User: Which surface of this acyl dehydratase from Alteromonadaceae does the minibinder cover?

Target: MMNFESVDALDKHVGKALGVSPWFNLSQQQVNAFADTTLDFQGIHLNADAARASGFDAPIAHGYLLLALLPHLAQQVYSVDGMTSKINYGLDRCRFITPVPADAEVRASFALVEVLHKPKGIQLTVDAELQIRDHDKPAVVARTLALLIP

Starting binder: HRTRAEVQVEILQELPGLSEEQRAFLAELRAEVERDPERGQDSMFGPAQAPGRTAEDLRRLKDEFLEAGERMREVLGAEVLERFVAALARRR

Structure prediction before any mutation:
Amino acid sequence: MMNFESVDALDKHVGKALGVSPWFNLSQQQVNAFADTTLDFQGIHLNADAARASGFDAPIAHGYLLLALLPHLAQQVYSVDGMTSKINYGLDRCRFITPVPADAEVRASFALVEVLHKPKGIQLTVDAELQIRDHDKPAVVARTLALLIP
Amino acid sequence: HRTRAEVQVEILQELPGLSEEQRAFLAELRAEVERDPERGQDSMFGPAQAPGRTAEDLRRLKDEFLEAGERMREVLGAEVLERFVAALARRR
């Protein structure tokens, strides 16, 4: 857990790693809940026979679910004192590289790319890479933008 | 003009060594698929997004497809479904 006591401390960390999250188990139940929330009921996420018909050994998580996990994983890696809220501002890029089976373990590494000072607060650009346990290639590579408001 | 579900059922019907019960099941499934043109982009395994479908429609269809998938596994069995997967792979 890396804590920044000030924006100045954060500015000095630009270009450096923020850390790596603990392993997180991405359960089939979470995949089912995401399907229900987003109305994406493709069989490859929900049914083992459908997944196999598409060339997967087991149901796979939605790509957007993997992206949506990044803020939770980041919360376990770094914090900035004096900020009351963090708003997902956008993405510069995102790639879904390796499918993640339900019940696989994932973790994310984060690096601080940029800090921009704005009238409302600060904008962070953070590179994130989601890893699958025992896999060489990442599941997701993303450059994320967040707005921190004091 | 054949739907994705119609093609998939035809592939199943073409498998060798099906029992009379399995053939009858697939014939009923084929007829059901042909009677419902609103499922034109649906697969045997799940609903597609389509104009005019509400969230309630999609959740109802999802439940129907999951239940149908369980019935399919019960009647066809794992061995027939494995041969279906292999047949799909050969057509790619």

Advisor: It covers the target's helices and loops from Asp36 to Ala53. Binder helix 4 lies against the target's Leu39 and Phe41 and forms salt bridges with Asp36 and Asp49, while helix 5 rests on Arg52 and Ala53. All structures and binding outcomes here are computed, not measured.

User: Is the K62R and L88H variant an improvement on the starting binder?

Advisor: Yes, a predicted improvement, and it becomes the working design. In helix 4, Arg62 keeps lysine's packing on target Phe41 and adds a salt bridge to Asp36. In helix 5, His88 only grazes target Ala53, where leucine packs. The bridge plausibly explains the gain, though the substitutions come together.

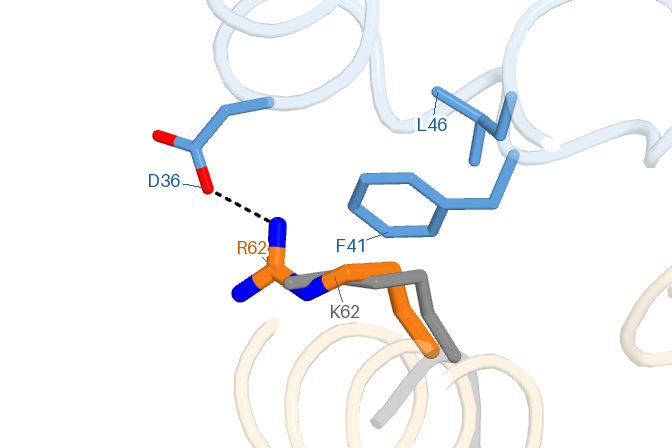
K62R beside target Asp36, Phe41 and Leu46, with the old side chain gray, the new one orange and target residues blue. Throughout, dashed lines are the polar contacts of just the one model drawn; the text counts only contacts that most of the models share.

User: Do G46N and R62V hurt binding?

Advisor: Yes, predicted binding suffers badly, with no reliable pose. Valine cannot replace Arg62's bridge to target Asp36. The binder's loop residue Gly46 only brushes target Phe41 and Gly43, but asparagine might strain that loop.

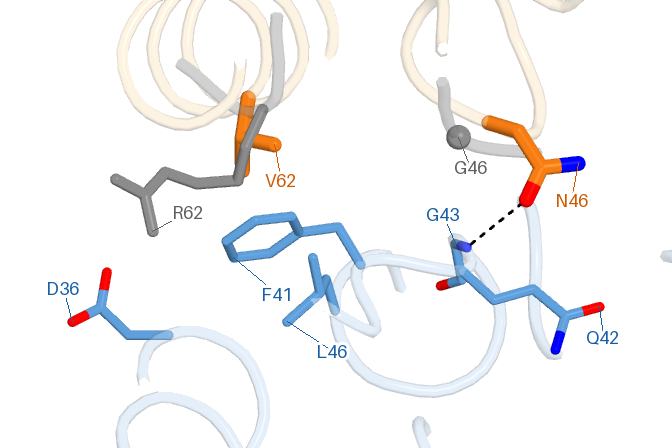
R62V and G46N near target Asp36, Phe41 and Gly43.

User: Is binding preserved with F45I and P47E?

Advisor: No, it is predicted to fall. Phe45, in binder helix 3, makes a backbone hydrogen bond with target Gly43 and packs on Ala50 and Ala53. Isoleucine gives these up for Phe41 and Gln42. In the adjoining loop, Glu47 loses proline's packing on target Phe41. Either loss could matter.

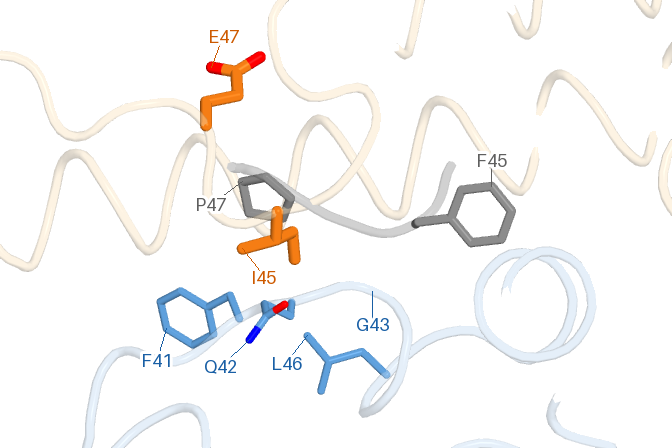
F45I and P47E near target Phe41, Gln42 and Gly43, with the old binder overlaid on the new pose.

User: How would you categorise R62I with L81R: affinity-enhancing, reducing or neutral?

Advisor: Strongly affinity-reducing in the prediction, which finds no convincing placement. Isoleucine removes the charge facing target Asp36. Arginine replaces helix 5's Leu81, which packs on target Asp49, and any attraction to that acid fails to rescue the pair.

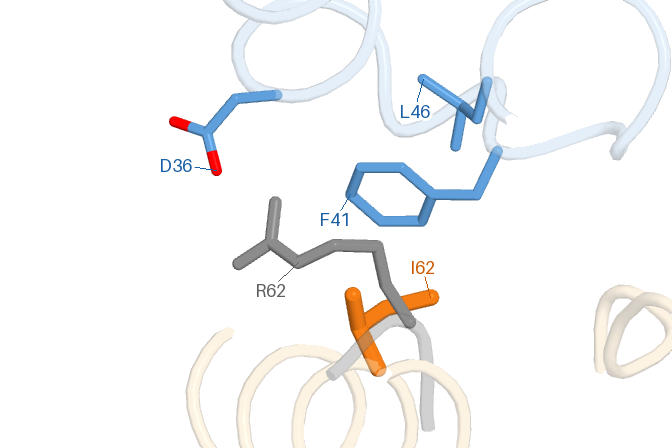
R62I near target Asp36 and Phe41, with the variant overlaid on the earlier design's pose.

User: Do R59L and R62Q undermine what the working design does well?

Advisor: Yes, severely in the model, leaving the pose uncertain. Arg59, in helix 4, bonds to both the side chain and backbone of target Asp36 and packs on Leu39 and Phe41. With Arg62 also replaced, both salt bridges to Asp36 are gone, a likely cause.

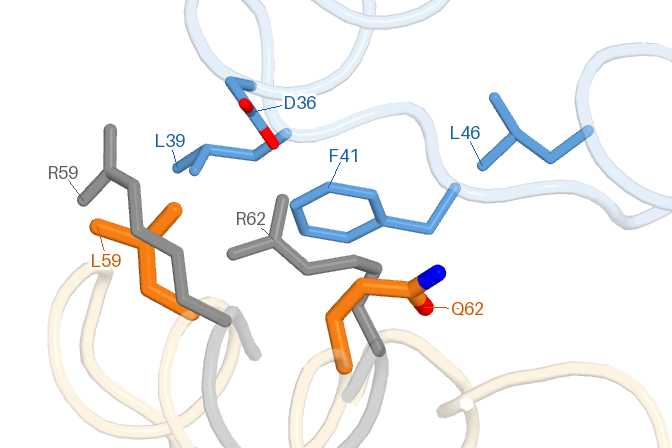
R59L and R62Q near target Asp36, Leu39 and Phe41.

User: Would F45M with F65Y be a gain or a loss?

Advisor: Neither, by prediction, so the working design stays. Met45 keeps the backbone bond to target Gly43 and packing on Ala50, but loses Ala53. In helix 4, Tyr65 retains phenylalanine's contacts with target Gly43 and Asn47, but loses Leu46. Similar bulk apparently suffices.

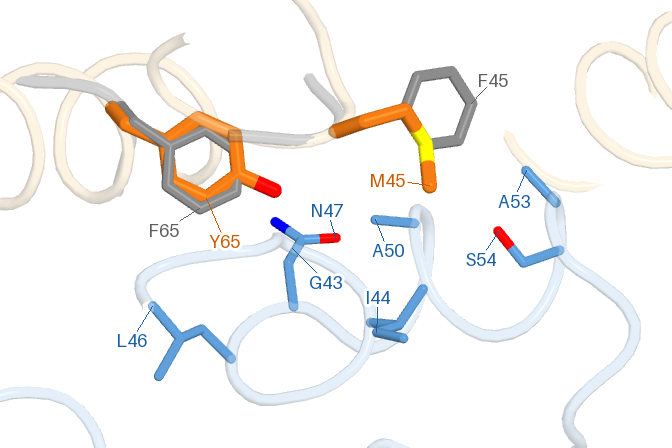
F45M and F65Y near target Gly43, Leu46, Asn47 and Ala50.

User: Is F65H with L66A an improvement?

Advisor: No, it is a large predicted step backward, without a dependable pose. Histidine puts a smaller, more polar ring where Phe65 covers target Gly43, Leu46 and Asn47. Alanine shortens neighbouring Leu66, which grazes target Leu46. Together they probably leave too little nonpolar surface.

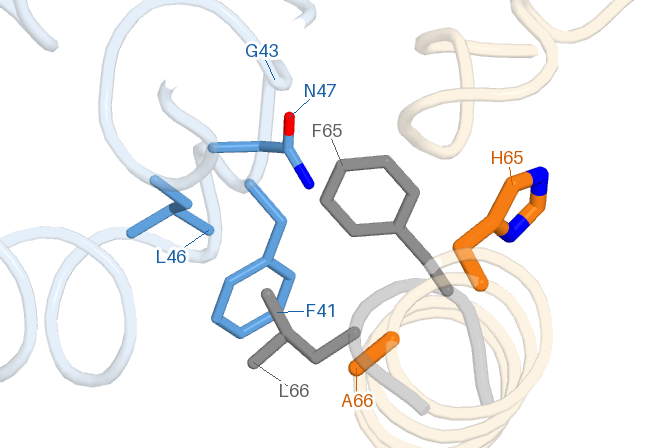
F65H and L66A near target Gly43, Leu46 and Asn47.

User: Before I order R73Q, does it hurt binding?

Advisor: Yes, predicted binding suffers. Arg73, in helix 4, forms a salt bridge with target Asp49, which neutral glutamine hardly reaches. Binder Phe65 also slips off target Leu46. The charge pair may help seat the helix.

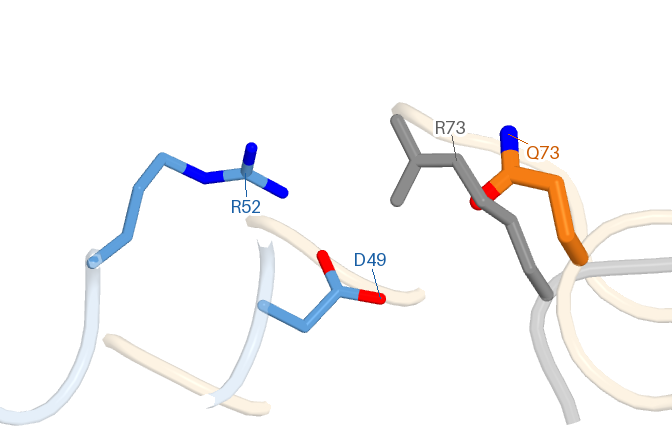
R73Q beside target Asp49 and Arg52.

User: Is binding preserved with V85A?

Advisor: Preserved and improved, the model predicts, so this becomes the working design. Like valine, Ala85 in helix 5 packs on target Arg52 and Ala53, and binder Phe84 now reaches Ala53 too. The smaller side chain may let the helix settle closer.

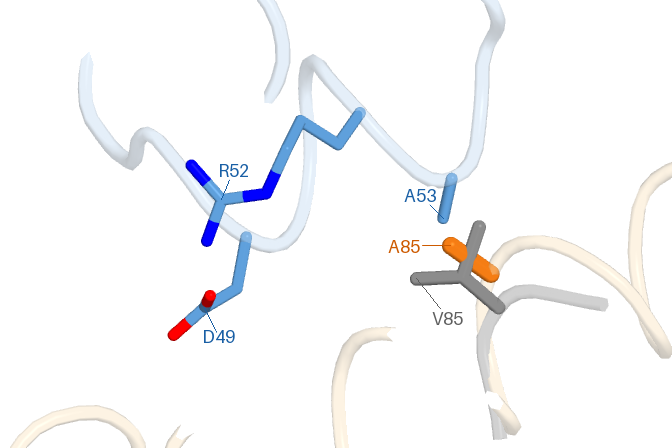
V85A beside target Asp49, Arg52 and Ala53.

User: Which category fits F45L with L66F?

Advisor: Affinity-reducing, as computed. Leu45 keeps the backbone bond to target Gly43 but loses phenylalanine's packing on Ala50 and Ala53. Phe66 packs on target Leu46, which leucine only skims. The lost packing may outweigh the new, though neither substitution is tried alone.

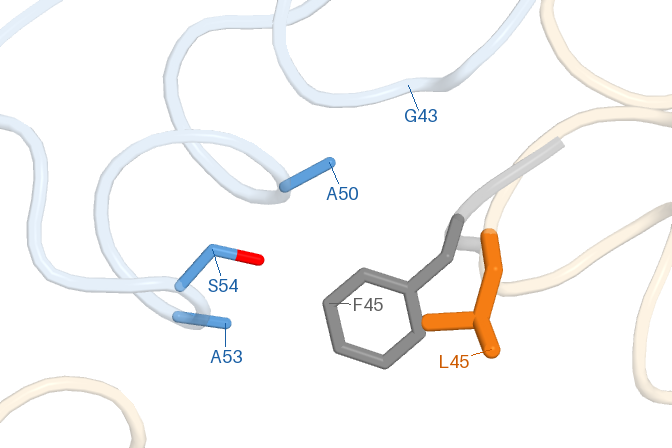
F45L near target Gly43, Ala50 and Ala53.

User: Does R62L undermine the working design?

Advisor: Yes, heavily: the prediction no longer settles on a pose. Leucine could in principle pack on target Phe41, but cannot pair with Asp36. This lone substitution suggests that position 62 needs a long, positive side chain, consistent with the earlier valine, isoleucine and glutamine variants.

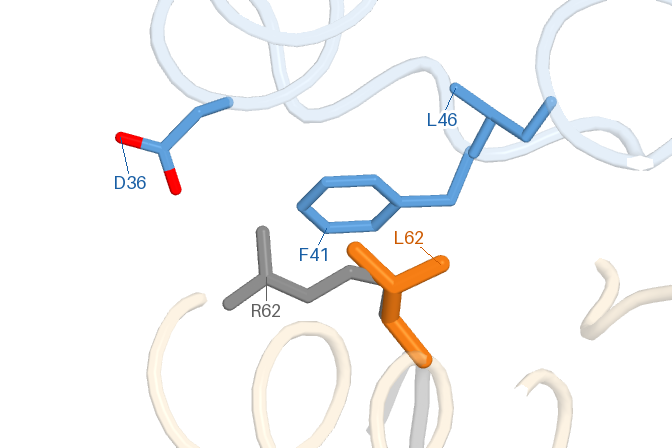
R62L beside target Asp36, Phe41 and Leu46.

User: Would A55L with E82L be a gain or a loss?

Advisor: A large predicted loss, with no trustworthy pose. Ala55, in helix 4, packs on target Leu39, where leucine may be too bulky. Glu82, in helix 5, has no stable target contact in the working design, so contacts say little about its share.

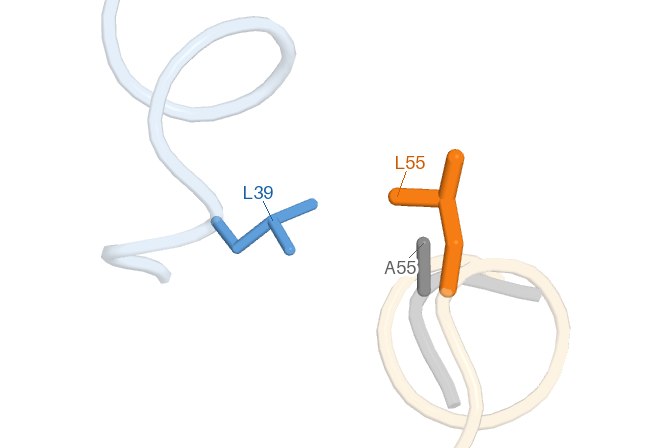
A55L beside target Leu39.

User: Is R73N an improvement?

Advisor: No, it is a big step backward in the prediction. Asparagine hydrogen-bonds to target Asp49, but that seems a poor substitute for arginine's salt bridge, even though Arg73 sits near the like-charged target Arg52. The contacts don't explain why the drop is larger than with glutamine.

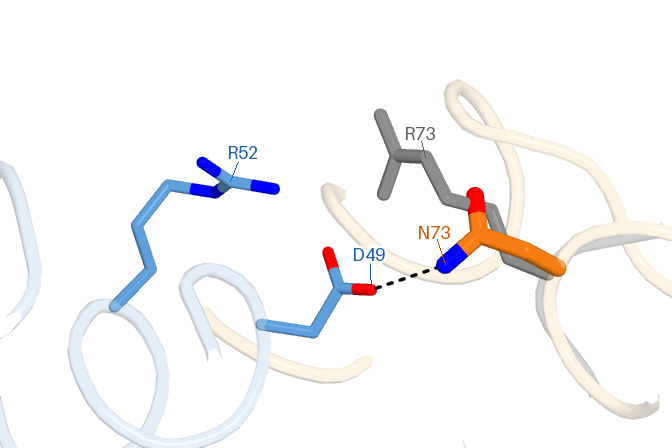
R73N beside target Asp49 and Arg52.

User: Do Q49V and R59E hurt binding?

Advisor: Yes, modelled binding suffers greatly, and no clear pose emerges. The binder's loop residue Gln49 makes only glancing contact with target Leu39. Glu59 is the likelier culprit, since it puts a negative charge where arginine pairs with target Asp36.

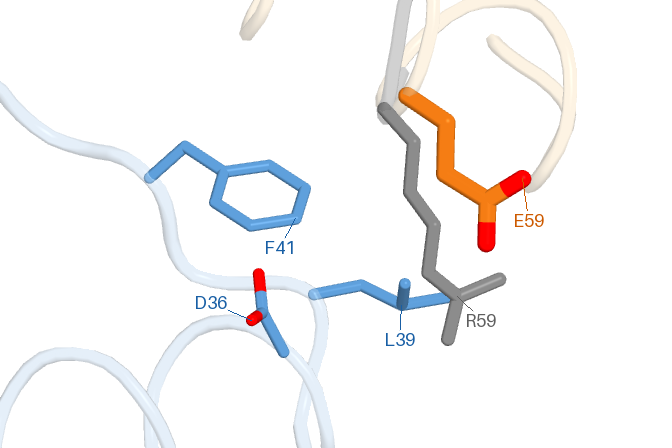
R59E beside target Asp36, Leu39 and Phe41.

User: Is binding preserved with A55R and R71E?

Advisor: No, it is predicted to drop sharply, with the placement unresolved. Arg71, in helix 4, has no lasting target contact, whereas Ala55 sits against target Leu39. Both larger residues tried at 55 fare badly, hinting at limited room, but each comes with another substitution.

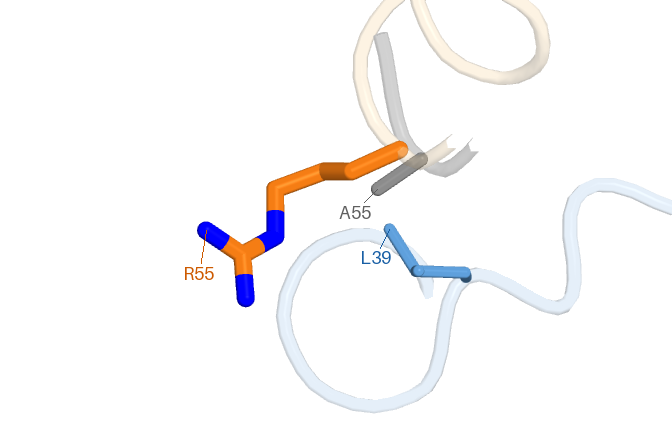
A55R beside target Leu39.

User: How would you categorise G69W with H88L?

Advisor: Strongly affinity-enhancing by prediction, and it becomes the working design. Gly69, in helix 4, makes no steady contact, while tryptophan spreads across target Asn47, Asp49 and Ala50. Restored Leu88 packs on target Ala53, replacing a hydrogen bond that histidine has by now formed to its backbone; binder Arg92 bonds there instead. Binder Phe65 gains Ala50 and Leu66 gains Leu46 on the target, while binder Phe45 leaves Ala50 and Ala53. Filling the space beside glycine probably helps, though the two effects aren't separated.

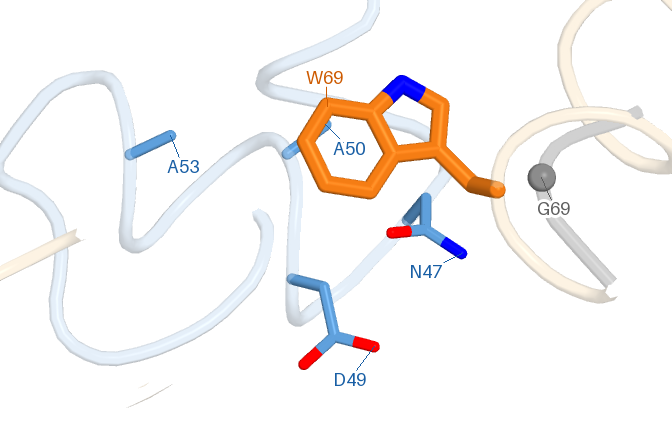
G69W beside target Asn47, Asp49, Ala50 and Ala53.

User: Do R73I and R92M undermine the working design?

Advisor: Yes, substantially, according to the model. Ile73 still packs on target Asp49 but cannot form the salt bridge. At the binder's tail, Met92 loses arginine's bond to the target's Ala53 backbone and its packing on Ser54. Binder Phe65 also loses much of its packing, while Phe45 regains target Ala50 and Ala53. Nonpolar side chains seem ill suited to replace these polar links.

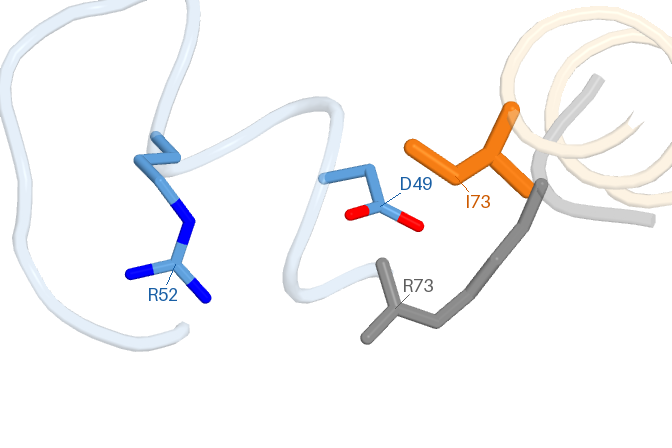
R73I beside target Asp49 and Arg52.

User: Which design comes out best, and what does this target want?

Advisor: The best carries K62R, G69W and V85A, with position 88 back to leucine. It is predicted to bind far better than the start, with a confidently modelled interface.

Final binder: HRTRAEVQVEILQELPGLSEEQRAFLAELRAEVERDPERGQDSMFGPAQAPGRTAEDLRRLRDEFLEAWERMREVLGAEVLERFAAALARRR

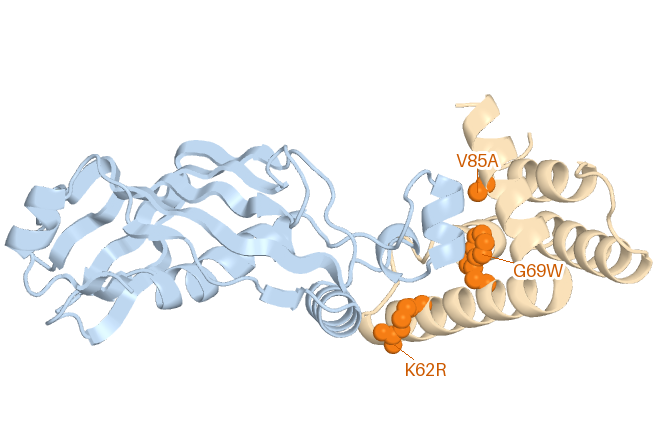
The final complex, with the target pale blue, the binder pale orange and side chains that differ from the start as orange spheres.

The predictions favor long, positive side chains facing the target's acids: binder Arg59 and Arg62 at Asp36, and Arg73 at Asp49. The evidence is most direct at 62 and 73, where single substitutions weaken predicted binding.

Between those anchors, they favor large aromatics at binder positions 65 and 69, covering the target from Gly43 to Ala50. Binder position 45 does well with phenylalanine or methionine, bonded through its backbone to target Gly43. Small alanine suits binder position 85, against target Arg52, and probably 55, against Leu39. Binder Leu88 and Arg92 hold the edge at target Ala53.

They argue against neutralising or reversing the anchoring charges and, less firmly because those substitutions come in pairs, against enlarging position 55 or trimming the nonpolar side chains at 65 and 66.